# Mutating a minibinder against a putative pre-16S rRNA nuclease

Our starting design was a helical minibinder of 82 residues, set against a putative pre-16S rRNA nuclease from a Clostridiales bacterium. No experiment stood behind the structures or the effects on binding described here; all were computed.

Target: MSRYVGLDYGNARIGVAVSDESGQFARPHGVIRHSGWGPTARAVVQFMRDVQADAIVLGLPYTMEGELGGQAQEVLGFCEVLKGQGVSVILQDERLSSFEAEERLRARGKSIAEAKALVDQEAAAIILQTWLDENRVN

Starting binder: MNERELFRLVYKAAKRGDAEEVLRLVDDYAKSKKNPFFVYRYAYLLARRLKRDEAAEILREKMEKYAANNPRAQAYLERLNQ

Predicted starting complex, target first:
């Protein structure tokens, strides 16, 4: 059985999601404040240990043309820091996960302001769930 | 129409089960793109998450059509077909 952590990287905050023990369902968990790559990566690694997760699914924001832009370069840099601290990182192609997170939160009755408070962890859950759905083993 | 405005309209059409409108919106936007595959992929994921099988199936066929000459797109489809 495998547990995964999903991350939605941002310059101020990292959205966090966690899968169940069977690796089938992603749930939003919270946010980690971004305090520089090193300290933030250490907080993520500690969380991985706390929940006994096997790997990180980190969102990689391609452009709609399928290219890597400036935000994707930030994510790739953070990915290398995470790998340097000994964790397995899976990069998940994502786009508009924050938009979809906002729409889901509004559909659940959240105001625009309430949705903004929850969007980072909801986006992380979308990223993680997408990877879980695409990588199920029969 | 920008990307965010497009996908707001696509989300609403998919949520109400209007597969014809989903396809119309996505096709119109994709015409101007060098790599239409990724436009169809995101719309496909939305339709799948909203449990709109008709829209998802049509969008998947579009993804397959536009995957040629793109190794990332081909790798994605291989995983999806497993």
């Amino acid at each position: 059985m495998s547990r995964y952590v999903g991350l939605d990287y941002g310059n101020a905050r990292i959205g966090v999601a966690v899968s169940d023990e069977s690796g089938q369902f992603a749930r939003p968990h919270g946010v980690i404040r971004h305090s520089g790559w090193g300290p933030t990566a250490r907080a993520v690694v500690q969380f991985m240990r706390d929940v006994q997760a096997d790997a990180i699914v980190l969102g990689l924001p391609y452009t709609m043309e399928g290219e890597l832009g400036g935000q994707a370069q930030e994510v790739l840099g953070f990915c290398e820091v995470l790998k340097g601290q000994g964790v397995s990182v899976i990069l998940q192609d994502e786009r508009l996960s924050s938009f979809e997170a906002e729409e889901r939160l509004r559909a659940r009755g959240k105001s625009i302001a309430e949705a903004k408070a929850l969007v980072d962890q909801e986006a992380a859950a979308i990223i993680l769930q997408t990877w879980l759905d695409e990588n199920r083993v029969n | 129409m920008n990307e965010r405005e497009l996908f707001r309209l696509v989300y609403k059409a998919a949520k109400r089960g209007d597969a014809e409108e989903v396809l119309r919106l996505v096709d119109d936007y994709a015409k101007s793109k060098k790599n239409p595959f990724f436009v169809y992929r995101y719309a496909y994921l939305l339709a799948r998450r909203l449990k709109r099988d008709e829209a998802a199936e049509i969008l998947r066929e579009k993804m397959e059509k536009y995957a040629a000459n793109n190794p990332r797109a081909q790798a994605y489809l291989e995983r999806l077909n497993q």

The binder's first and third helices lay against the target's Met64, Leu96 and Phe99, and a binder loop reached the target's Glu65. Around this nonpolar patch, binder arginines paired with the target's Asp93, Glu100, Glu102, Glu103 and Glu134, while the binder's Glu3 paired with target Arg95.

Each mutant was compared with the parent, meaning the best design up to that point. Mutated positions always belong to the binder.

## Lys33Gln

We began in the binder's loop, where Lys33 formed a salt bridge with the target's Glu65. With glutamine there, the modelled interaction got weaker. Gln33 only grazed target Met64 and Glu65, so it probably gave up the charge pair without offering anything in return.

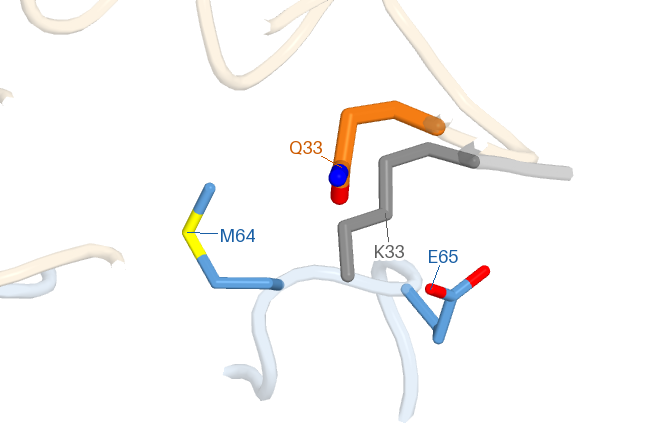
Lys33Gln beside target Met64 and Glu65, with the old side chain gray, the new one orange and target residues blue. The close-ups each come from a single predicted structure, whose polar contacts are dashed; only those that persist from model to model count as bonds in the text.

## Ala68Gly and Arg79Lys

Ala68, in a loop, had no lasting contact with the target, while Arg79 in the fifth helix paired with target Glu134. The calculation favored this mutant, and it became the parent. Gly68 stayed clear of the target, Lys79 merely brushed Glu134 and Asn135, and the binder's Lys34 gained a backbone hydrogen bond to target Glu65. These contacts did not readily explain the gain, and neither mutation was tested alone.

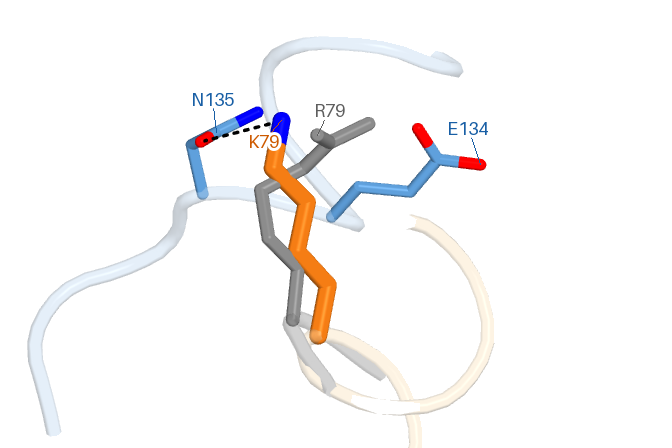
Arg79Lys near target Glu134 and Asn135.

## Arg49His

In the third helix, Arg49 lay against the target's Glu100, formed a salt bridge with it and hydrogen-bonded to Thr130, despite the like charge of target Arg104 nearby. Histidine was strongly disfavored by the calculation, and no reliable binding position emerged. Being shorter and mostly neutral, it presumably could not replace arginine's reach and charge.

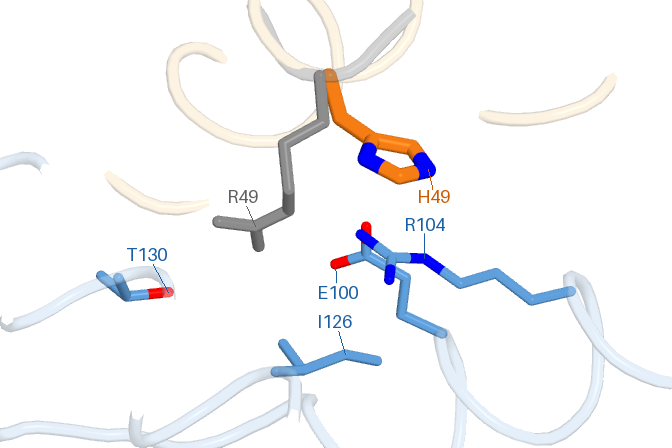
Arg49His, laid onto the parent's pose, with target Glu100, Arg104, Ile126 and Thr130.

## Asn35Phe and Phe38Ile

The backbone of loop residue Asn35 hydrogen-bonded to target Glu65, and Phe38 in the third helix rested on target Gly66. Together, the mutations weakened the modelled interaction. Phe35 now covered Glu65 and Gly66, and Ile38 met Met64, but the binder's Lys33, Lys34 and Val39 lost contacts with that same target loop. The reshuffled side chains may have fitted it less well.

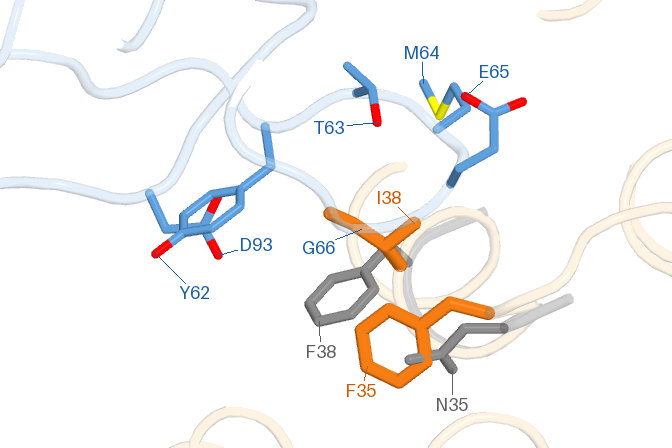
Asn35Phe and Phe38Ile beside the target loop from Tyr62 to Gly66, and Asp93.

## Phe7His and Tyr76Glu

Phe7, in the first helix, sat on the target's Met64, Leu96 and Phe99; Tyr76, in the fifth, leaned on target Glu134 and hydrogen-bonded to it. The modelled interaction got much weaker, with no dependable placement of the binder. Either mutation could have been responsible, since one put a polar ring on a greasy patch and the other put an acid beside an acid.

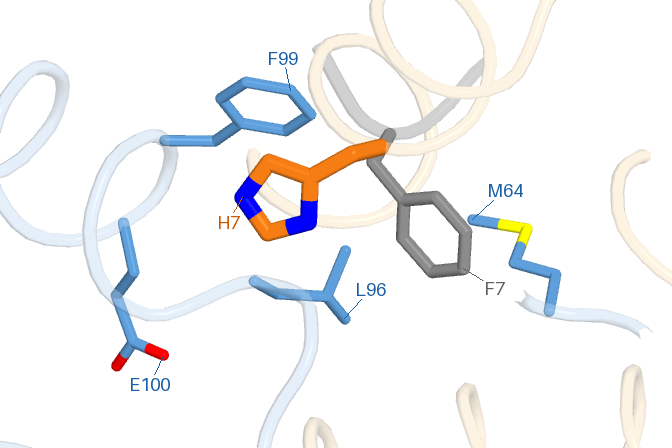
Phe7His with target Met64, Leu96, Phe99 and Glu100.

## Tyr11Arg and Arg49Ile

Tyr11 in the first helix touched target Phe99 and Glu103, and Arg49 held Glu100 and Thr130. The calculation disfavored the pair. The binder shifted, with Arg11 forming a salt bridge to Glu103 and Ile49 settling against Leu96, Phe99, Glu100 and Glu103. The new contacts apparently did not repay the loss of Arg49's polar bonds and of others, including the bridge from binder Arg4 to target Glu102.

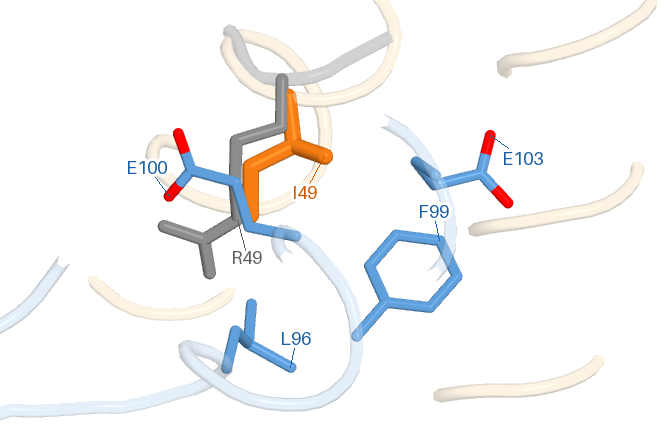
Arg49Ile, with the old binder laid onto the new pose, beside target Leu96, Phe99, Glu100 and Glu103.

## Lys33Met

In the current parent, Lys33 simply rested against target Glu65. Methionine made the modelled interaction stronger and was carried forward. It lay against both Met64 and Glu65, suggesting that a flexible, nonpolar chain could use this surface in a way that polar glutamine had not.

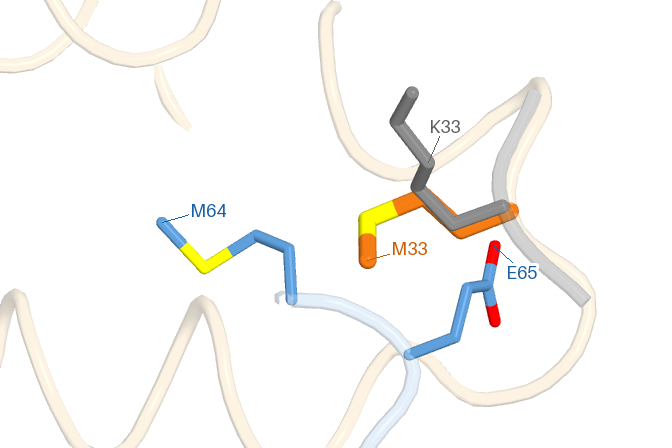
Lys33Met next to target Met64 and Glu65.

## Glu3Leu

Near the start of the first helix, Glu3 touched target Met64 and formed a salt bridge with Arg95. The calculation came down heavily against leucine. Although Leu3 reached Met64, Leu96 and Phe99, the bridge was gone, and that charge pair was probably worth more than the extra nonpolar contact.

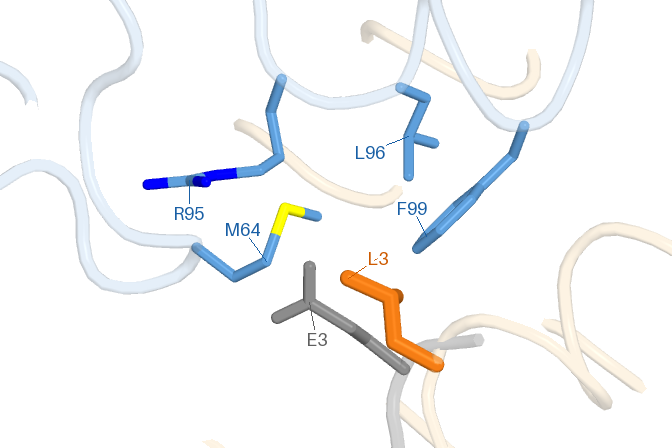
Glu3Leu among target Met64, Arg95, Leu96 and Phe99.

## Val39Phe

Val39, in the third helix, rested on the target's Met64. Enlarging it to phenylalanine gave a weaker modelled interaction. The ring still met only Met64, while contacts shifted elsewhere, so it may have been too bulky for a place valine already filled.

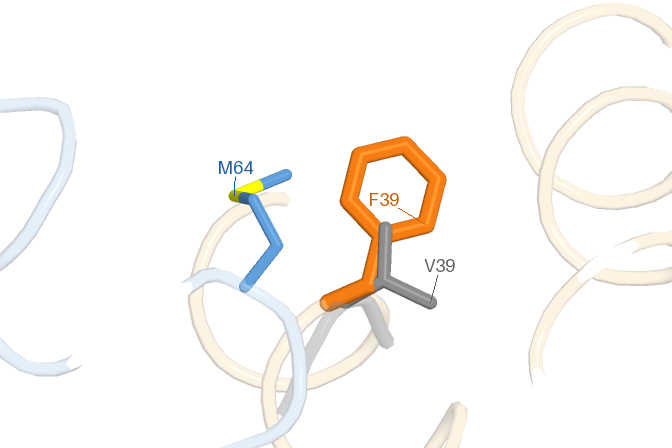
Val39Phe against target Met64.

## Arg41Asn

From the third helix, Arg41 formed salt bridges with the target's Asp93 and Glu134. With asparagine, the modelled interaction weakened sharply. Asn41 made no lasting contact, and the binder's Tyr76 traded target Asp93 for Glu134. A short, neutral side chain seemed unable to link these acids.

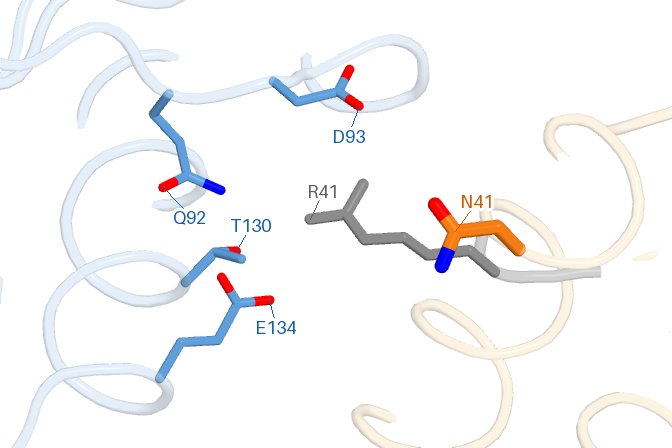
Arg41Asn near target Gln92, Asp93, Thr130 and Glu134.

## Arg8Ser

Arg8, in the first helix, only skimmed target Phe99 in this parent. Serine left the modelled interaction about the same, and the parent was kept. Ser8 rested against Phe99, and the arginine had probably been contributing little.

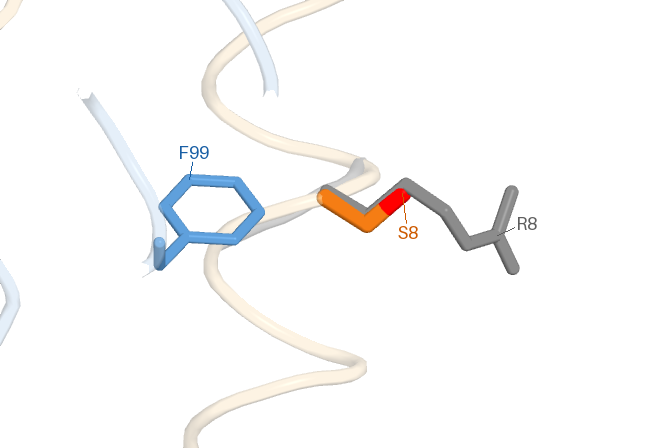
Arg8Ser beside target Phe99.

## Arg41Glu

This mutation reversed the charge of the residue that bridged target Asp93 and Glu134. It was disfavored by the calculation. Glu41 found a different partner, target Arg95, which may explain why the penalty was milder than with asparagine, but the new bridge did not appear to make up for the old ones.

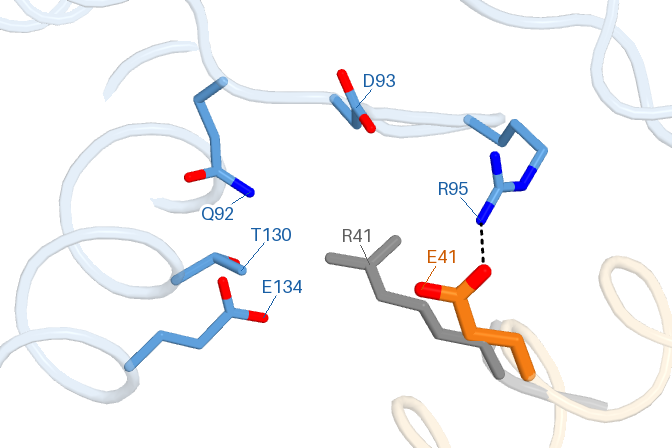
Arg41Glu with target Gln92, Asp93, Arg95, Thr130 and Glu134.

## Phe38Leu and Arg41Asp

Here Phe38, resting on target Gly66, changed along with Arg41, the partner of Asp93 and Glu134. The modelled interaction got far weaker, and the binder could not be placed with any certainty. A short acid facing the target's acids was the likely trouble, given the other mutants at 41, though Leu38 may have contributed.

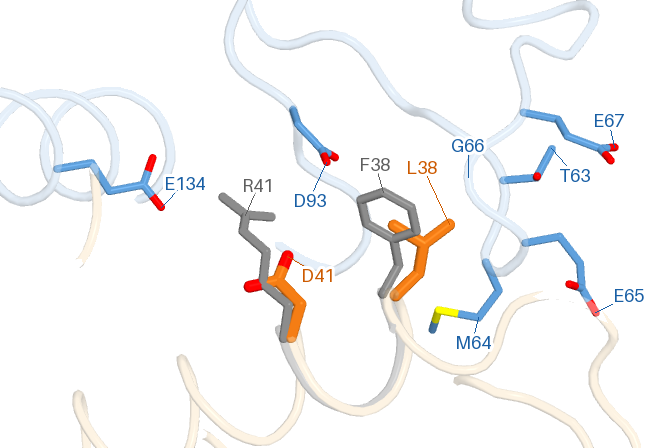
Phe38Leu and Arg41Asp, laid onto the parent's pose, with target residues Thr63 to Glu67, Asp93 and Glu134.

## Asn35Ser and Arg49Lys

Asn35 was hydrogen-bonded to target Glu65, including to its backbone, while Arg49 engaged Glu100 and Thr130. The calculation disfavored these conservative mutations. Lys49 kept arginine's contacts, and Ser35 kept the bond from its own backbone but lost the one to the backbone of Glu65. That loss, or lysine's smaller charged group, might have accounted for the decline.

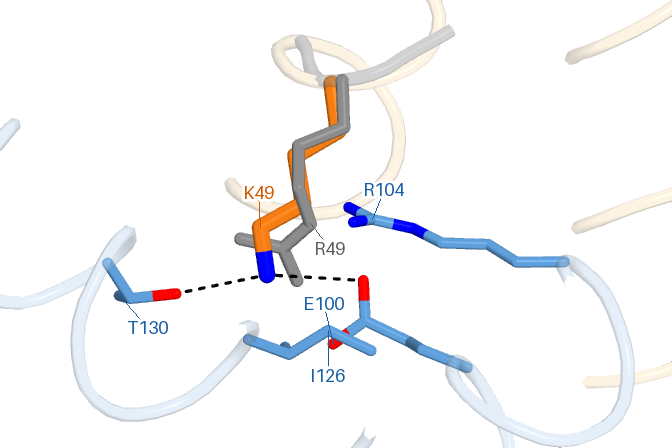
Arg49Lys with target Glu100, Arg104, Ile126 and Thr130.

## Ala43Tyr

Ala43 sat in the third helix without any steady hold on the target. Tyrosine strengthened the modelled interaction, giving a new parent. Its ring reached target Leu96, and the binder's Glu3 and Phe7 gained contacts along that target helix. It likely filled unused space beside the nonpolar patch.

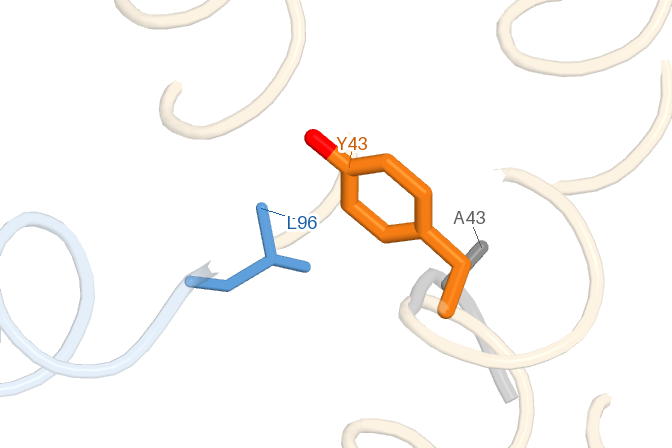
Ala43Tyr beside target Leu96.

## Tyr42Glu

Next door, Tyr42 touched target Met64 and the stretch from Asp93 to Leu96, hydrogen-bonding to Asp93. Glutamate was neither favored nor disfavored, so the parent stayed. Glu42 lay along Glu94 to Leu96 and hydrogen-bonded to the backbone of Arg95, while the binder's Tyr76 moved from Asp93 to Glu134. For all its contacts, the ring at 42 seemed replaceable.

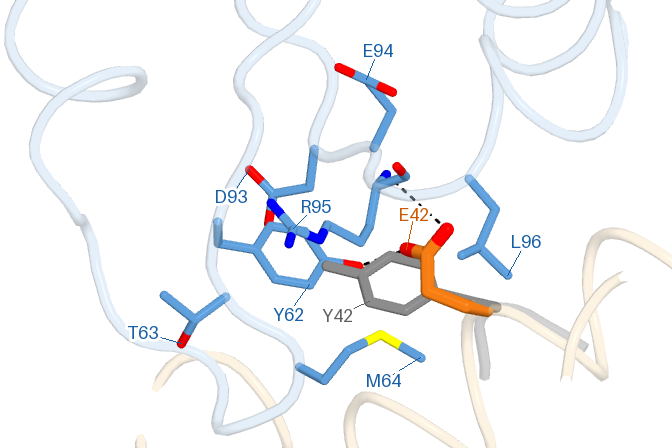
Tyr42Glu with target Tyr62 to Met64 and Asp93 to Leu96.

## Arg8Phe and Tyr42Asn

Arg8 now paired with target Glu103 but lay close to the like-charged Arg106, and Tyr42 still spanned Met64 and Asp93 to Leu96. This combination was favored by the calculation and became the parent. Phe8 rested on Glu103, and Asn42 kept contact with Met64 and Leu96. The binder's Arg41 settled against Asp93, leaving Glu134 to Tyr76. Relief of repulsion at 8 or a better fit at 42 could have helped, but their effects could not be separated.

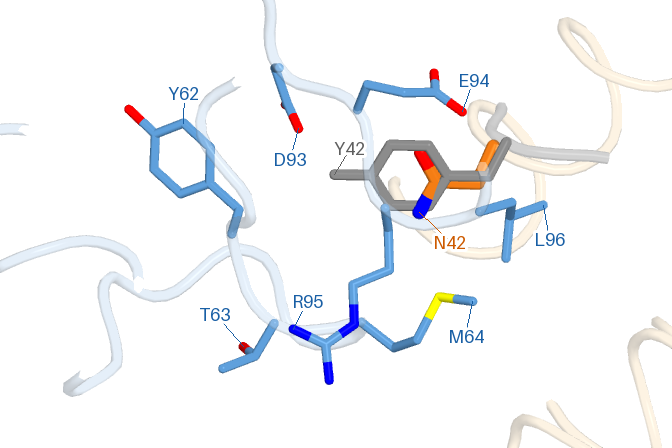
Tyr42Asn with target Tyr62 to Met64 and Asp93 to Leu96.

## Leu45Pro and Arg52Asn

Leu45 in the third helix leaned on target Thr130, whereas loop residue Arg52 had no regular partner on the target. The modelled interaction was essentially unchanged, and neither mutation was kept. Pro45 still met Thr130 and Asn52 stayed away, although the binder's Arg41 lost its bridge to Asp93. The contacts did not explain this tolerance, and proline usually strains a helix.

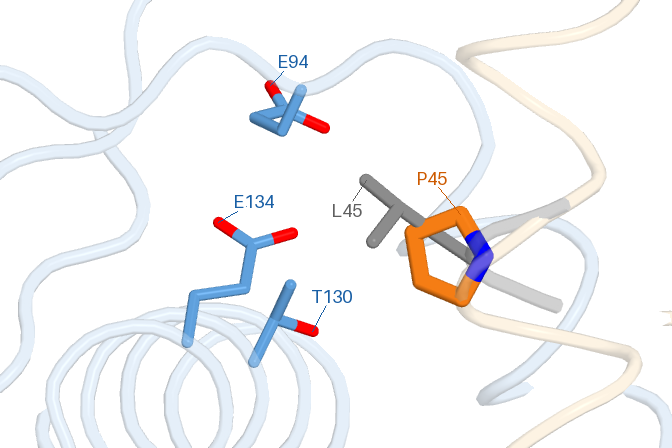
Leu45Pro near target Glu94, Thr130 and Glu134.

## Tyr29Pro

Tyr29, in the second helix, made only glancing contact with target Met64. The calculation showed no real preference about proline, and the parent stood. Pro29 had no steady contact, so this position probably mattered little to the interface, whatever proline might do to the fold.

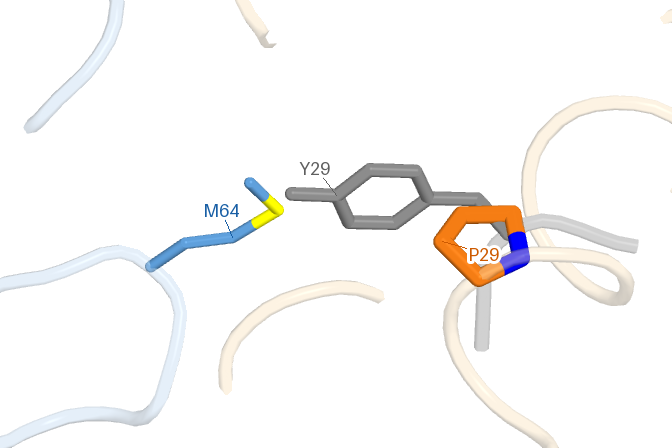
Tyr29Pro near target Met64.

## What this target wants from a binder

The best design overall was the Arg8Phe and Tyr42Asn mutant, which also carried Lys33Met, Ala43Tyr, Ala68Gly and Arg79Lys. Its modelled interaction was far stronger than the starting design's, and its interface was predicted with confidence.

Final binder: MNERELFFLVYKAAKRGDAEEVLRLVDDYAKSMKNPFFVYRNYYLLARRLKRDEAAEILREKMEKYAGNNPRAQAYLEKLNQ

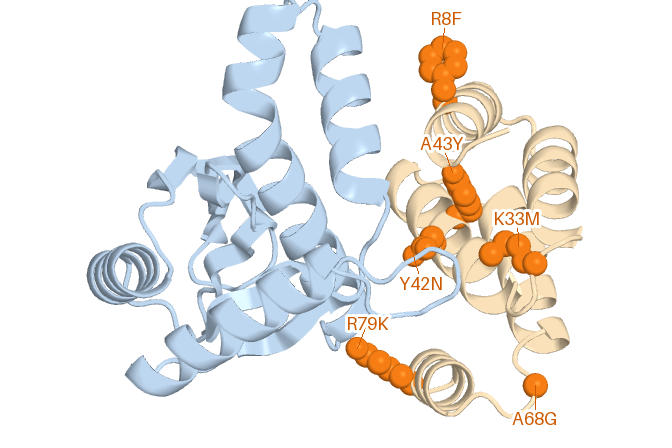
The final complex, with the target pale blue, the binder pale orange and the side chains that differ from the start as orange spheres.

The predictions favored a nonpolar center held by well-placed charges. On the binder, that meant arginine at 41 for target Asp93, arginine at 49 for Glu100 and Thr130, and glutamate at 3 for Arg95. Every mutant that altered one of these was disfavored, though some carried a second mutation.

Over the target's Met64 and Leu96, the calculation preferred methionine at binder position 33, tyrosine at 43, and valine rather than phenylalanine at 39. Phe7, Asn35, Phe38 and Tyr76 also appeared worth keeping, but were only ever changed in pairs. Positions 8 and 42 were more forgiving, and did best with phenylalanine and asparagine together.

The moves to avoid, by these predictions, were putting an acid or a short neutral residue opposite Asp93, trading the salt bridges at 3 or 49 for nonpolar contact, and adding bulk where a small side chain already met the target.